The starting design was an antibody Fv set against a largely helical surface of a HEPN domain-containing protein from Thermoprotei. All structures here were modeled, and every effect on binding is a prediction drawn from them.

Target sequence: MIREEALDWLEGALVDLNEAKEAFKRGSYHLAVFLSHQAVEKALKAYIIGFKRVRPPRSHDLLELLHVAGLELEVSDVELLTELSPYYVIARYPNAGLRKPWREIAEGTARRFLSIAEKVVHLVKQMFNHSS

Starting design: VH: EVQLVESGGGLVQPGGSLRLSCAASGFTYSNPSLTWVRQAPGKGLEWVSVIWGGGSTNYADSVKGRFTISRHNSKNTLFLQMNSLRAEDTAVYYCARVLGQGLFDVWGQGTTVTVSS VL: DIQMTQSPSSLSASVGDRVTITCRASQSIDDDLNWYQQKPGKAPKLLIFAAAKLNTGAPSRFSGSGSGTDFTLTISSLQPEDFATYYCQQTGSGGRATFGQGTKLEIK

Here is the predicted structure of the unmutated complex.
Amino acid sequence: MIREEALDWLEGALVDLNEAKEAFKRGSYHLAVFLSHQAVEKALKAYIIGFKRVRPPRSHDLLELLHVAGLELEVSDVELLTELSPYYVIARYPNAGLRKPWREIAEGTARRFLSIAEKVVHLVKQMFNHSS
Amino acid sequence: EVQLVESGGGLVQPGGSLRLSCAASGFTYSNPSLTWVRQAPGKGLEWVSVIWGGGSTNYADSVKGRFTISRHNSKNTLFLQMNSLRAEDTAVYYCARVLGQGLFDVWGQGTTVTVSS
Amino acid sequence: DIQMTQSPSSLSASVGDRVTITCRASQSIDDDLNWYQQKPGKAPKLLIFAAAKLNTGAPSRFSGSGSGTDFTLTISSLQPEDFATYYCQQTGSGGRATFGQGTKLEIK
């Protein structure tokens, strides 16, 4: 049985993914990457609630969430998620005033992150989508 | 382009009821997360209520039990039913879209509710 | 609920000044903090998200910094159009957002 909370996370992931695509189209690459990260985070939390039946960690760390979810991904996808995760994990460090150097995010970098977010979100959506 | 337009504000007596609407357009998906935020005259912003994409709702303690957030999926319309109104509910009421876990990136222009004898 | 305290409550400054507004959370919120600008009679506008990321279309003179409990909004060179009230907002534990009380910036 899929909980209403799990569907809240999944629907939020789909919204953030759509808005990441729109941000990318208008050249807002740091927003596109931020929303791509949020989409993956929400999709993994939805999966953890809906299929592992536990409360997800209160975490932005995609690798931690992936570990708890137990979702099988290709090595190259895990590598890209690892690259994506530090955009918020670095902000957890008490580095006074530290700005991330990726503030000037290249189009190709943003496209790669958007692509992995789309793949993960749709994989999780397929697992929820038992509609008959 | 996403747009939000509030309506339904007005003058109402204490203990009365009012229903606010927020017309949402420009979405390419069916279940946006939407929120109400209010601002009393000369005061700051106060979060009121949220409806999430899966249908879950939450409320600020100051309005819980009196206000009900809902939507019409087929009409992309957000509602706020306000019952047992008090003078302190006097405010401009904004609707906004929720991205991430609480990023309010698109706002309507607001509708004014005045609760006065 | 997480309380957000802004300082100062109001501020007067001249065009060209560097302006700093601070926001303190009652507990750690990592970088889950947004800044909004609201001009008189208008809806708030998103200025900065995730503590330090400038929203599309926001002027580059705006910057944000901080993490955990202490956050700062900086305007590097104040312009006449920057008079407004500024709000910080934490992104809600359990979907419950809270705002700072606001900082009114007036241009001398």

Residues are numbered sequentially along each chain, and those not marked VH or VL belong to the target. VH CDR-H2 gathered around Asp8, CDR-H1 lay along Val15, Asn18 and Glu19, and CDR-H3 reached Asp16, Glu41 and Lys42. VL met His60 and Arg92 through CDR-L1 and covered Leu31, Phe34 and Trp102 with CDR-L2 and nearby framework. Each variant was made from and compared with the best design so far, called the template.

## Variant 1: VL D30S

VL Asp30, in CDR-L1, formed a salt bridge with target Arg92. With serine there, computed binding went down sharply, and no reliable pose emerged. A short, neutral side chain cannot pair charges with arginine, which may explain the loss.

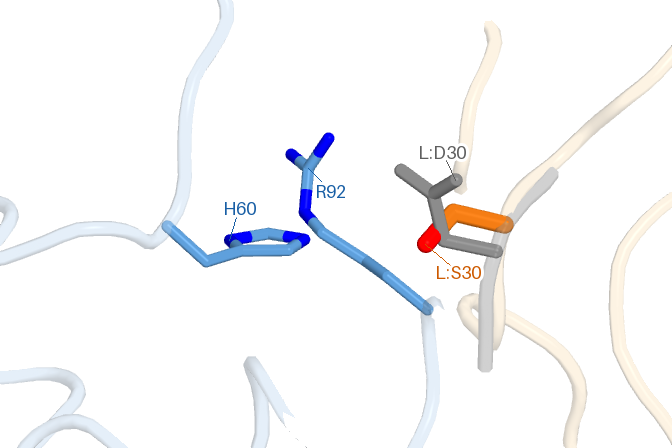
VL D30S overlaid on the template pose near His60 and Arg92, with the old side chain gray, the new one orange and target residues blue. Here and below, any dashes link polar atoms that lie close in one sampled model; some don't hold up in repeat predictions, and the text doesn't count them.

## Variant 2: VH G53L

VH Gly53, in CDR-H2, grazed target Asp8 and Glu11. The variant was predicted to bind more weakly and could not be placed with confidence. Leucine may have been too bulky so close to the target helix.

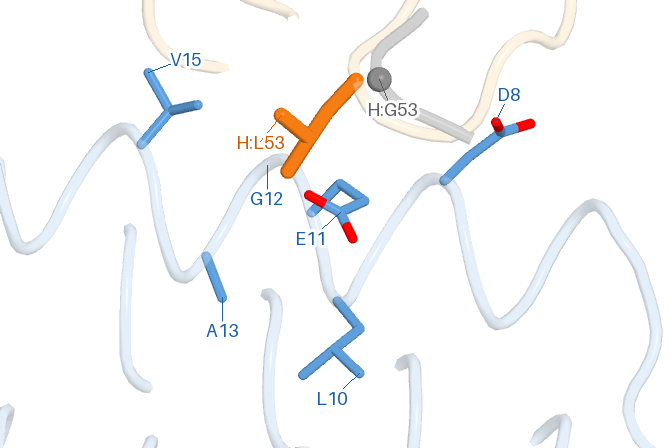
VH G53L overlaid on the template pose near Asp8, Glu11 and Val15.

## Variant 3: VL D32E

VL Asp32, in CDR-L1, lay against target His60 and hydrogen-bonded to it. Predicted binding was greatly improved, and the variant became the template. Glutamate kept that bond and added one to Tyr88. Its extra methylene may have helped the carboxylate reach both partners in this setting.

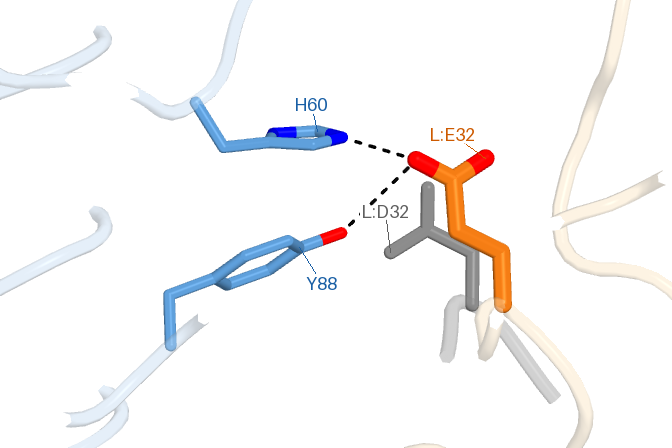
VL D32E with target His60 and Tyr88.

## Variant 4: VH G54V and VL E32K/F49M

The VH Gly54 backbone bonded to target Asp8, VL Glu32 bonded to His60 and Tyr88, and framework VL Phe49 rested on Leu31 and Phe34. The variant scored far below the template, with no dependable pose. Crowding in CDR-H2, charge reversal or loss of the aromatic ring could each have contributed.

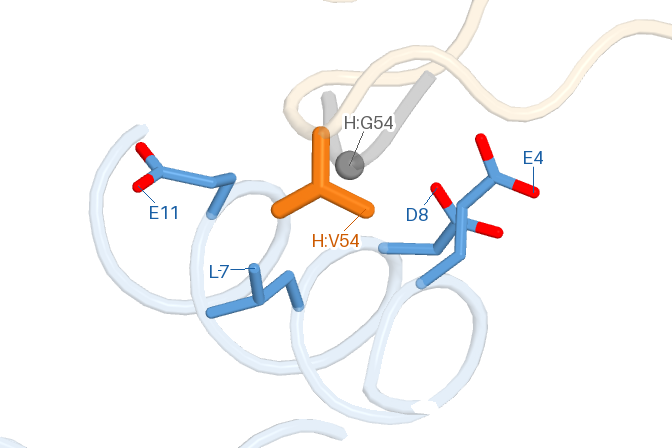
VH G54V overlaid on the template pose near Glu4, Leu7, Asp8 and Glu11.

## Variant 5: VH F27L/Y29S and VL D31F

In CDR-H1, VH Phe27 brushed target Glu19, while VH Tyr29 covered Val15, Asn18 and Glu19 and hydrogen-bonded to the last. VL Asp31 leaned on Arg92. Predicted binding was essentially unchanged, and the template was kept. VH Leu27 made no stable contact, VH Ser29 touched only Val15, and VH Thr28 lost its bond to Asn18. VL Phe31 still met Arg92. The tyrosine's contacts thus seemed dispensable, unless another mutation offset their loss.

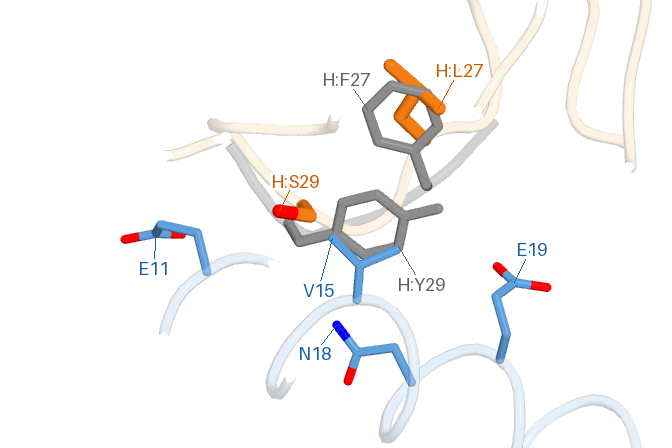
VH F27L/Y29S with target Glu11, Val15, Asn18 and Glu19.

## Variant 6: VH Y29D and VL D31P/T56A

VH Tyr29 and VL Asp31 sat as before, and VL Thr56, in CDR-L2, had hydrogen-bonded to target Ser28 in the starting design. Computed binding fell steeply, and the pose was uncertain. Aspartate may have been repelled by target Glu11 and Glu19, or proline may have distorted CDR-L1. Neither effect could be separated from the loss of the threonine hydroxyl.

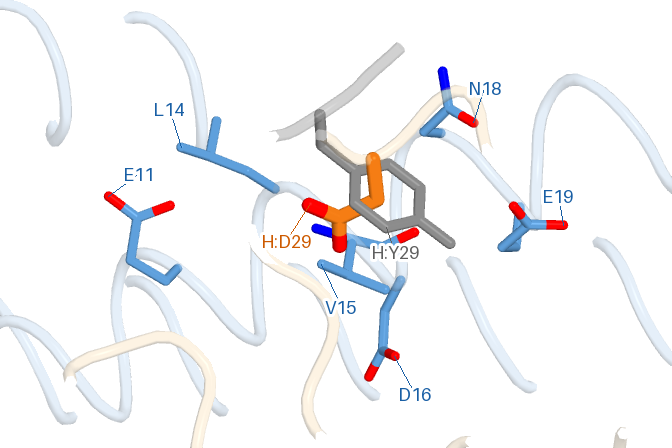
VH Y29D overlaid on the template pose near Glu11, Val15, Asp16 and Glu19.

## Variant 7: VL K53A/N55L/S93E

In CDR-L2, VL Lys53 lay across target Phe34, Ala91 and Trp102, and VL Asn55 just reached Leu31. VL Ser93, in CDR-L3, had no consistent partner. The variant was predicted to bind more tightly and replaced the template. VL Ala53 retained the Trp102 contact, VL Leu55 remained at the edge of Leu31, and VL Glu93 formed a salt bridge with Arg58. Less polar residues may have suited the hydrophobic patch, but this variant alone could not apportion the gain.

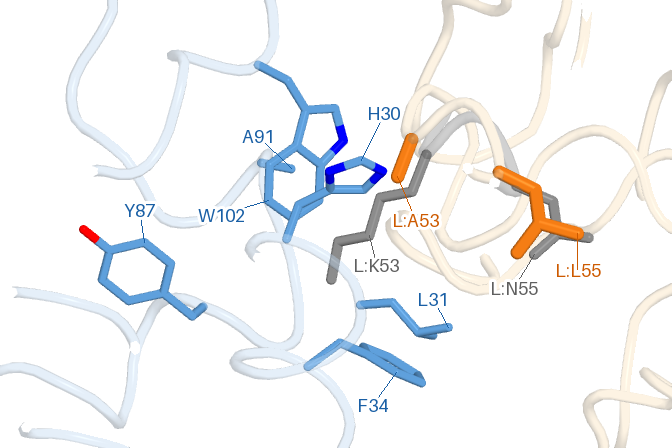
VL K53A/N55L with target Leu31, Phe34, Ala91 and Trp102.

## Variant 8: VH Q101P and VL D31S/A52S

VH Gln101, in CDR-H3, rested on target Trp9 and hydrogen-bonded to Gln38 and Glu41. VL Asp31 skimmed Val89, Ile90 and Ala91, and VL Ala52 skimmed Trp102. Predicted binding was severely reduced, and no convincing pose was found. Proline lacks glutamine's amide and constrains the backbone, making it a plausible but unproven cause.

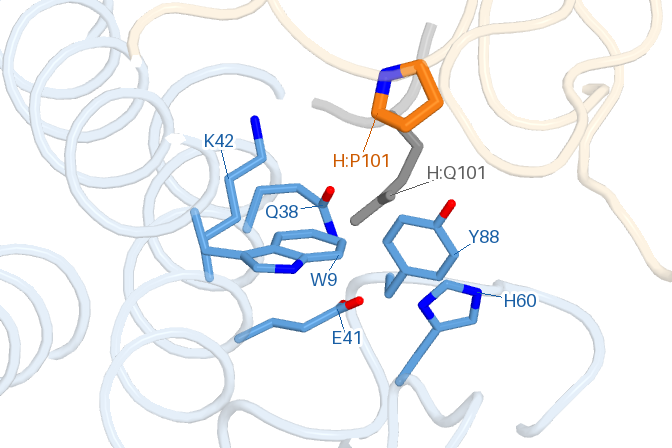
VH Q101P overlaid on the template pose near Trp9, Gln38 and Glu41.

## Variant 9: VH G54R/S56D/G100S

VH Gly54 and VH Ser56 both bonded to target Asp8, and the backbone of VH Gly100, in CDR-H3, bonded to Asp16 and Lys42. This variant scored well below the template, and its pose shifted. VH Arg54 formed a salt bridge with Asp8, and VH Ser100 bonded to Asp16 and Lys42 while touching Phe34 and Gln38. However, VH Asp56 disengaged, and VH Trp52 and VH Gly55 lost Asp8. The new ion pair apparently could not replace the original arrangement around that carboxylate.

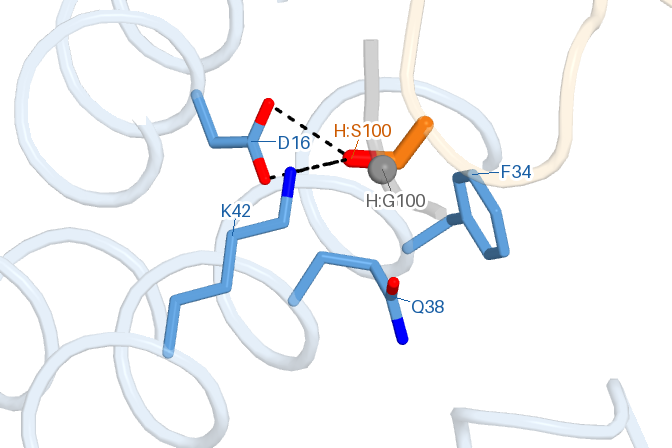
VH G100S with target Asp16, Phe34, Gln38 and Lys42.

## Variant 10: VL F49Y

VL Phe49 sat against target His30, Leu31 and Phe34. Computed binding held level, so phenylalanine was retained. Tyrosine preserved the packing on Leu31 and Phe34 and added hydrogen bonds to His30 and the Leu31 backbone. These may only have repaid the cost of taking a hydroxyl out of water.

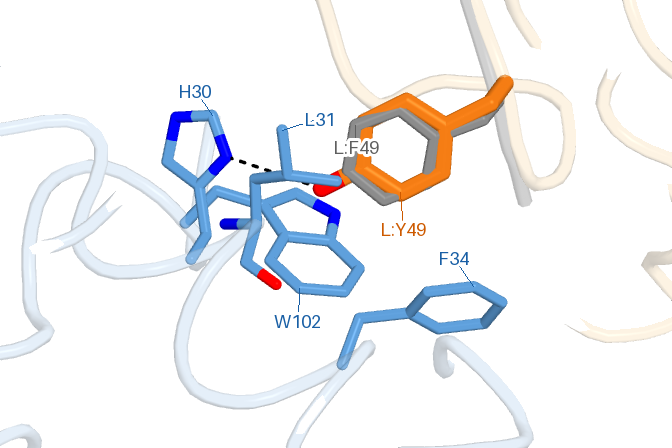
VL F49Y with target His30, Leu31, Phe34 and Trp102.

## Variant 11: VH F104M

VH Phe104, in CDR-H3, had no lasting contact with the target. Predicted binding was reduced. Methionine made no contact either, but VH Gln101 came away from target Trp9. The ring may have supported the loop from behind, although direct contacts did not explain the result.

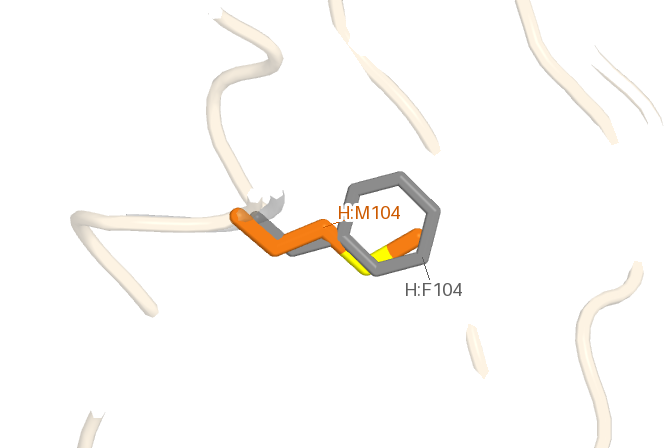
VH F104M, with no target residue close enough to be drawn.

## Variant 12: VL E93S

This reversion removed VL Glu93, the salt-bridge partner of target Arg58. The variant scored about the same as the template, which kept its glutamate. Serine found no stable partner, so the bridge seemed to add little. The gain in variant 7 therefore probably came from VL K53A, VL N55L or both.

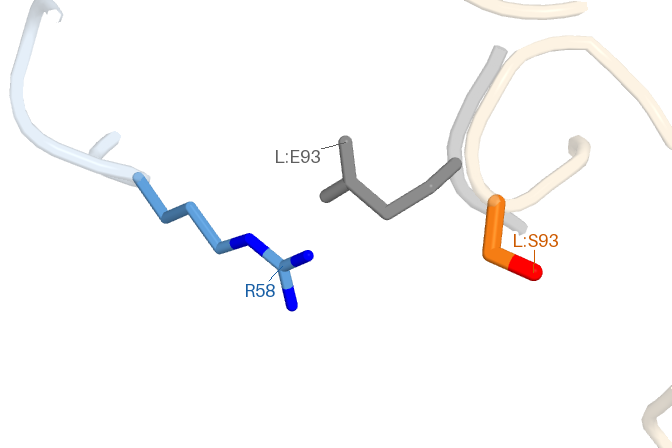
VL E93S with target Arg58.

## Variant 13: VH W52L

VH Trp52, in CDR-H2, lay against target Asp8. Predicted binding barely moved, and tryptophan stayed. Leucine also packed against Asp8, while VH Gln101 traded packing on Trp9 for Gln38. A smaller hydrophobic side chain appeared sufficient here.

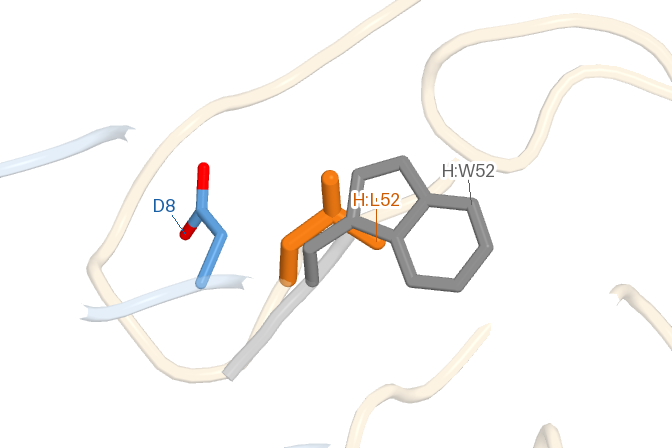
VH W52L with target Asp8.

## Variant 14: VL E32D/A52S/E93S

VL Glu32 bonded to and packed against target His60 and Tyr88, VL Ala52 grazed Trp102, and VL Glu93 paired with Arg58. Computed binding was about unchanged, and the template stood. VL Asp32 kept only the His60 bond, VL Ser52 still grazed Trp102, the Arg58 bridge disappeared, and VL Ala50 gained contact with Phe34. Given variant 3, the contacts did not readily explain this. The value of reaching Tyr88 may have depended on the surrounding mutations.

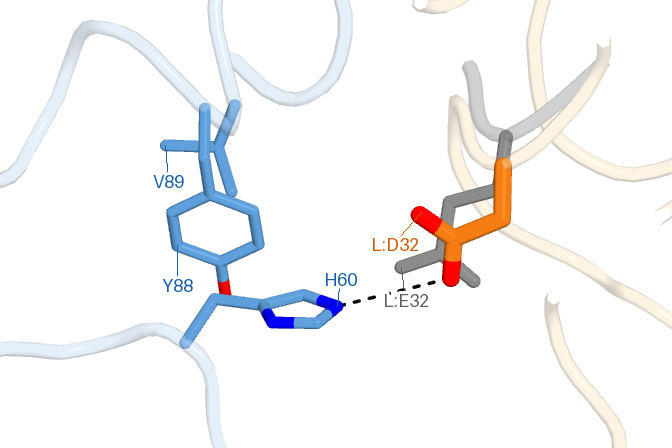
VL E32D with target His60, Tyr88 and Val89.

## Variant 15: VH N31M/G55S/G100L

VH Asn31, in CDR-H1, hydrogen-bonded to target Glu11. The VH Gly55 backbone bonded to Asp8, and that of VH Gly100 to Asp16 and Lys42. The variant was predicted to bind much more weakly and had no trustworthy pose. Side chains at either glycine may have crowded a close backbone approach, and methionine could not reproduce the asparagine's bond. No single cause was isolated.

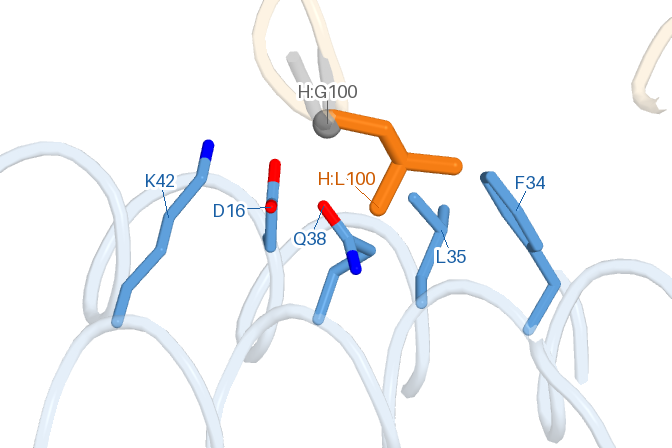
VH G100L overlaid on the template pose near Asp16, Phe34, Leu35, Gln38 and Lys42.

## Variant 16: VH G55R

VH Gly55 bonded to target Asp8 through its backbone. Computed binding went down substantially. Despite its complementary charge, arginine made only glancing contact with Asp8, while VH Asn31 lost its bond to Glu11 and VH Gln101 left Trp9. The turn probably depended on glycine's small size or conformational freedom.

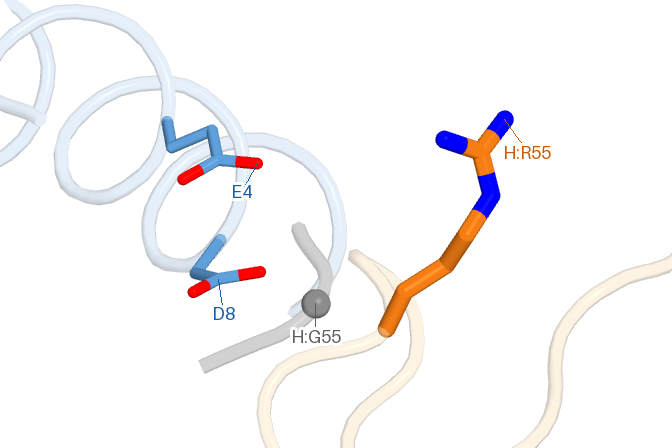
VH G55R with target Glu4 and Asp8.

## Variant 17: VH S56N

VH Ser56 hydrogen-bonded to target Asp8 through both backbone and side chain. Predicted binding was greatly reduced. Asparagine touched Asp8 without bonding to it, VH Gly55 lost its own bond there, and VH Gln101 left Trp9. Since aspartate had also failed to bond from this position, the site likely favored serine's short hydroxyl.

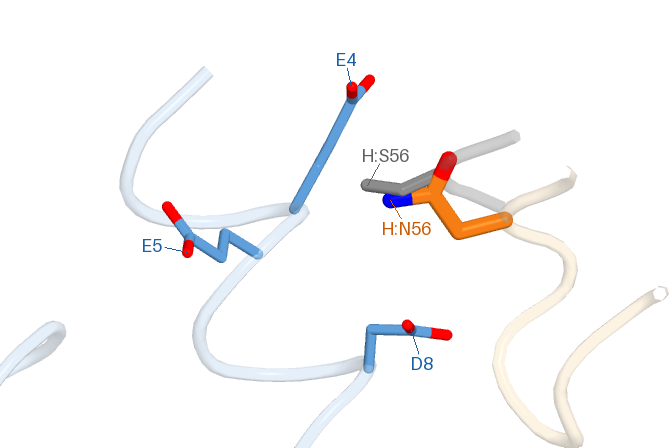
VH S56N with target Glu4, Glu5 and Asp8.

## The final design and what the target favors

The best design was variant 7, carrying VL D32E/K53A/N55L/S93E with VH unaltered. It scored far above the starting design, and its interface was modeled with confidence.

Final design: VH: EVQLVESGGGLVQPGGSLRLSCAASGFTYSNPSLTWVRQAPGKGLEWVSVIWGGGSTNYADSVKGRFTISRHNSKNTLFLQMNSLRAEDTAVYYCARVLGQGLFDVWGQGTTVTVSS VL: DIQMTQSPSSLSASVGDRVTITCRASQSIDDELNWYQQKPGKAPKLLIFAAAALLTGAPSRFSGSGSGTDFTLTISSLQPEDFATYYCQQTGEGGRATFGQGTKLEIK

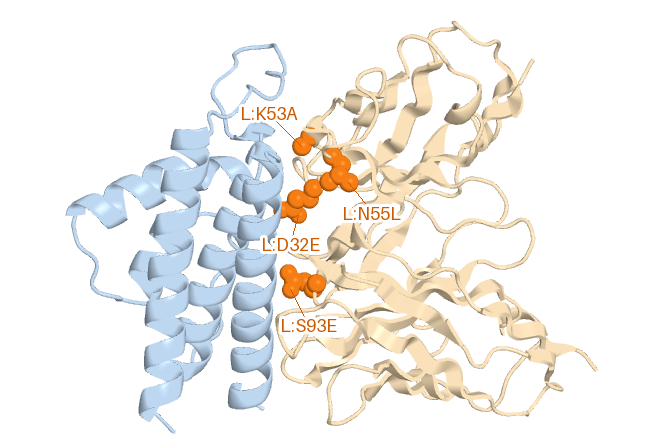
The final complex, with the target pale blue, the binder pale orange and side chains that differ from the start shown as orange spheres.

The predictions favored a compact CDR-H2 around target Asp8, with glycine at VH 53 and 55, probably also at VH 54, and serine at VH 56. In CDR-H3, they supported keeping VH Phe104 and, on evidence from combined mutations only, VH Gly100 against Asp16 and Lys42 and VH Gln101 against Gln38 and Glu41.

On VL, they favored an acid at position 32 facing His60, preferably glutamate, which also reached Tyr88. VL Asp30 mattered in the starting design, although its bridge to Arg92 was not among the final contacts. The patch of Leu31, Phe34 and Trp102 accepted either phenylalanine or tyrosine at VL 49 and appeared to prefer the nonpolar pair of VL Ala53 and VL Leu55. VH 52 and VL 93 were more permissive.

The main things to avoid were larger side chains in the CDR-H2 turn and, less certainly, proline in the contacting loops, lysine at VL 32 and an acid at VH 29. An added salt bridge or hydrogen bond did not by itself ensure tighter predicted binding.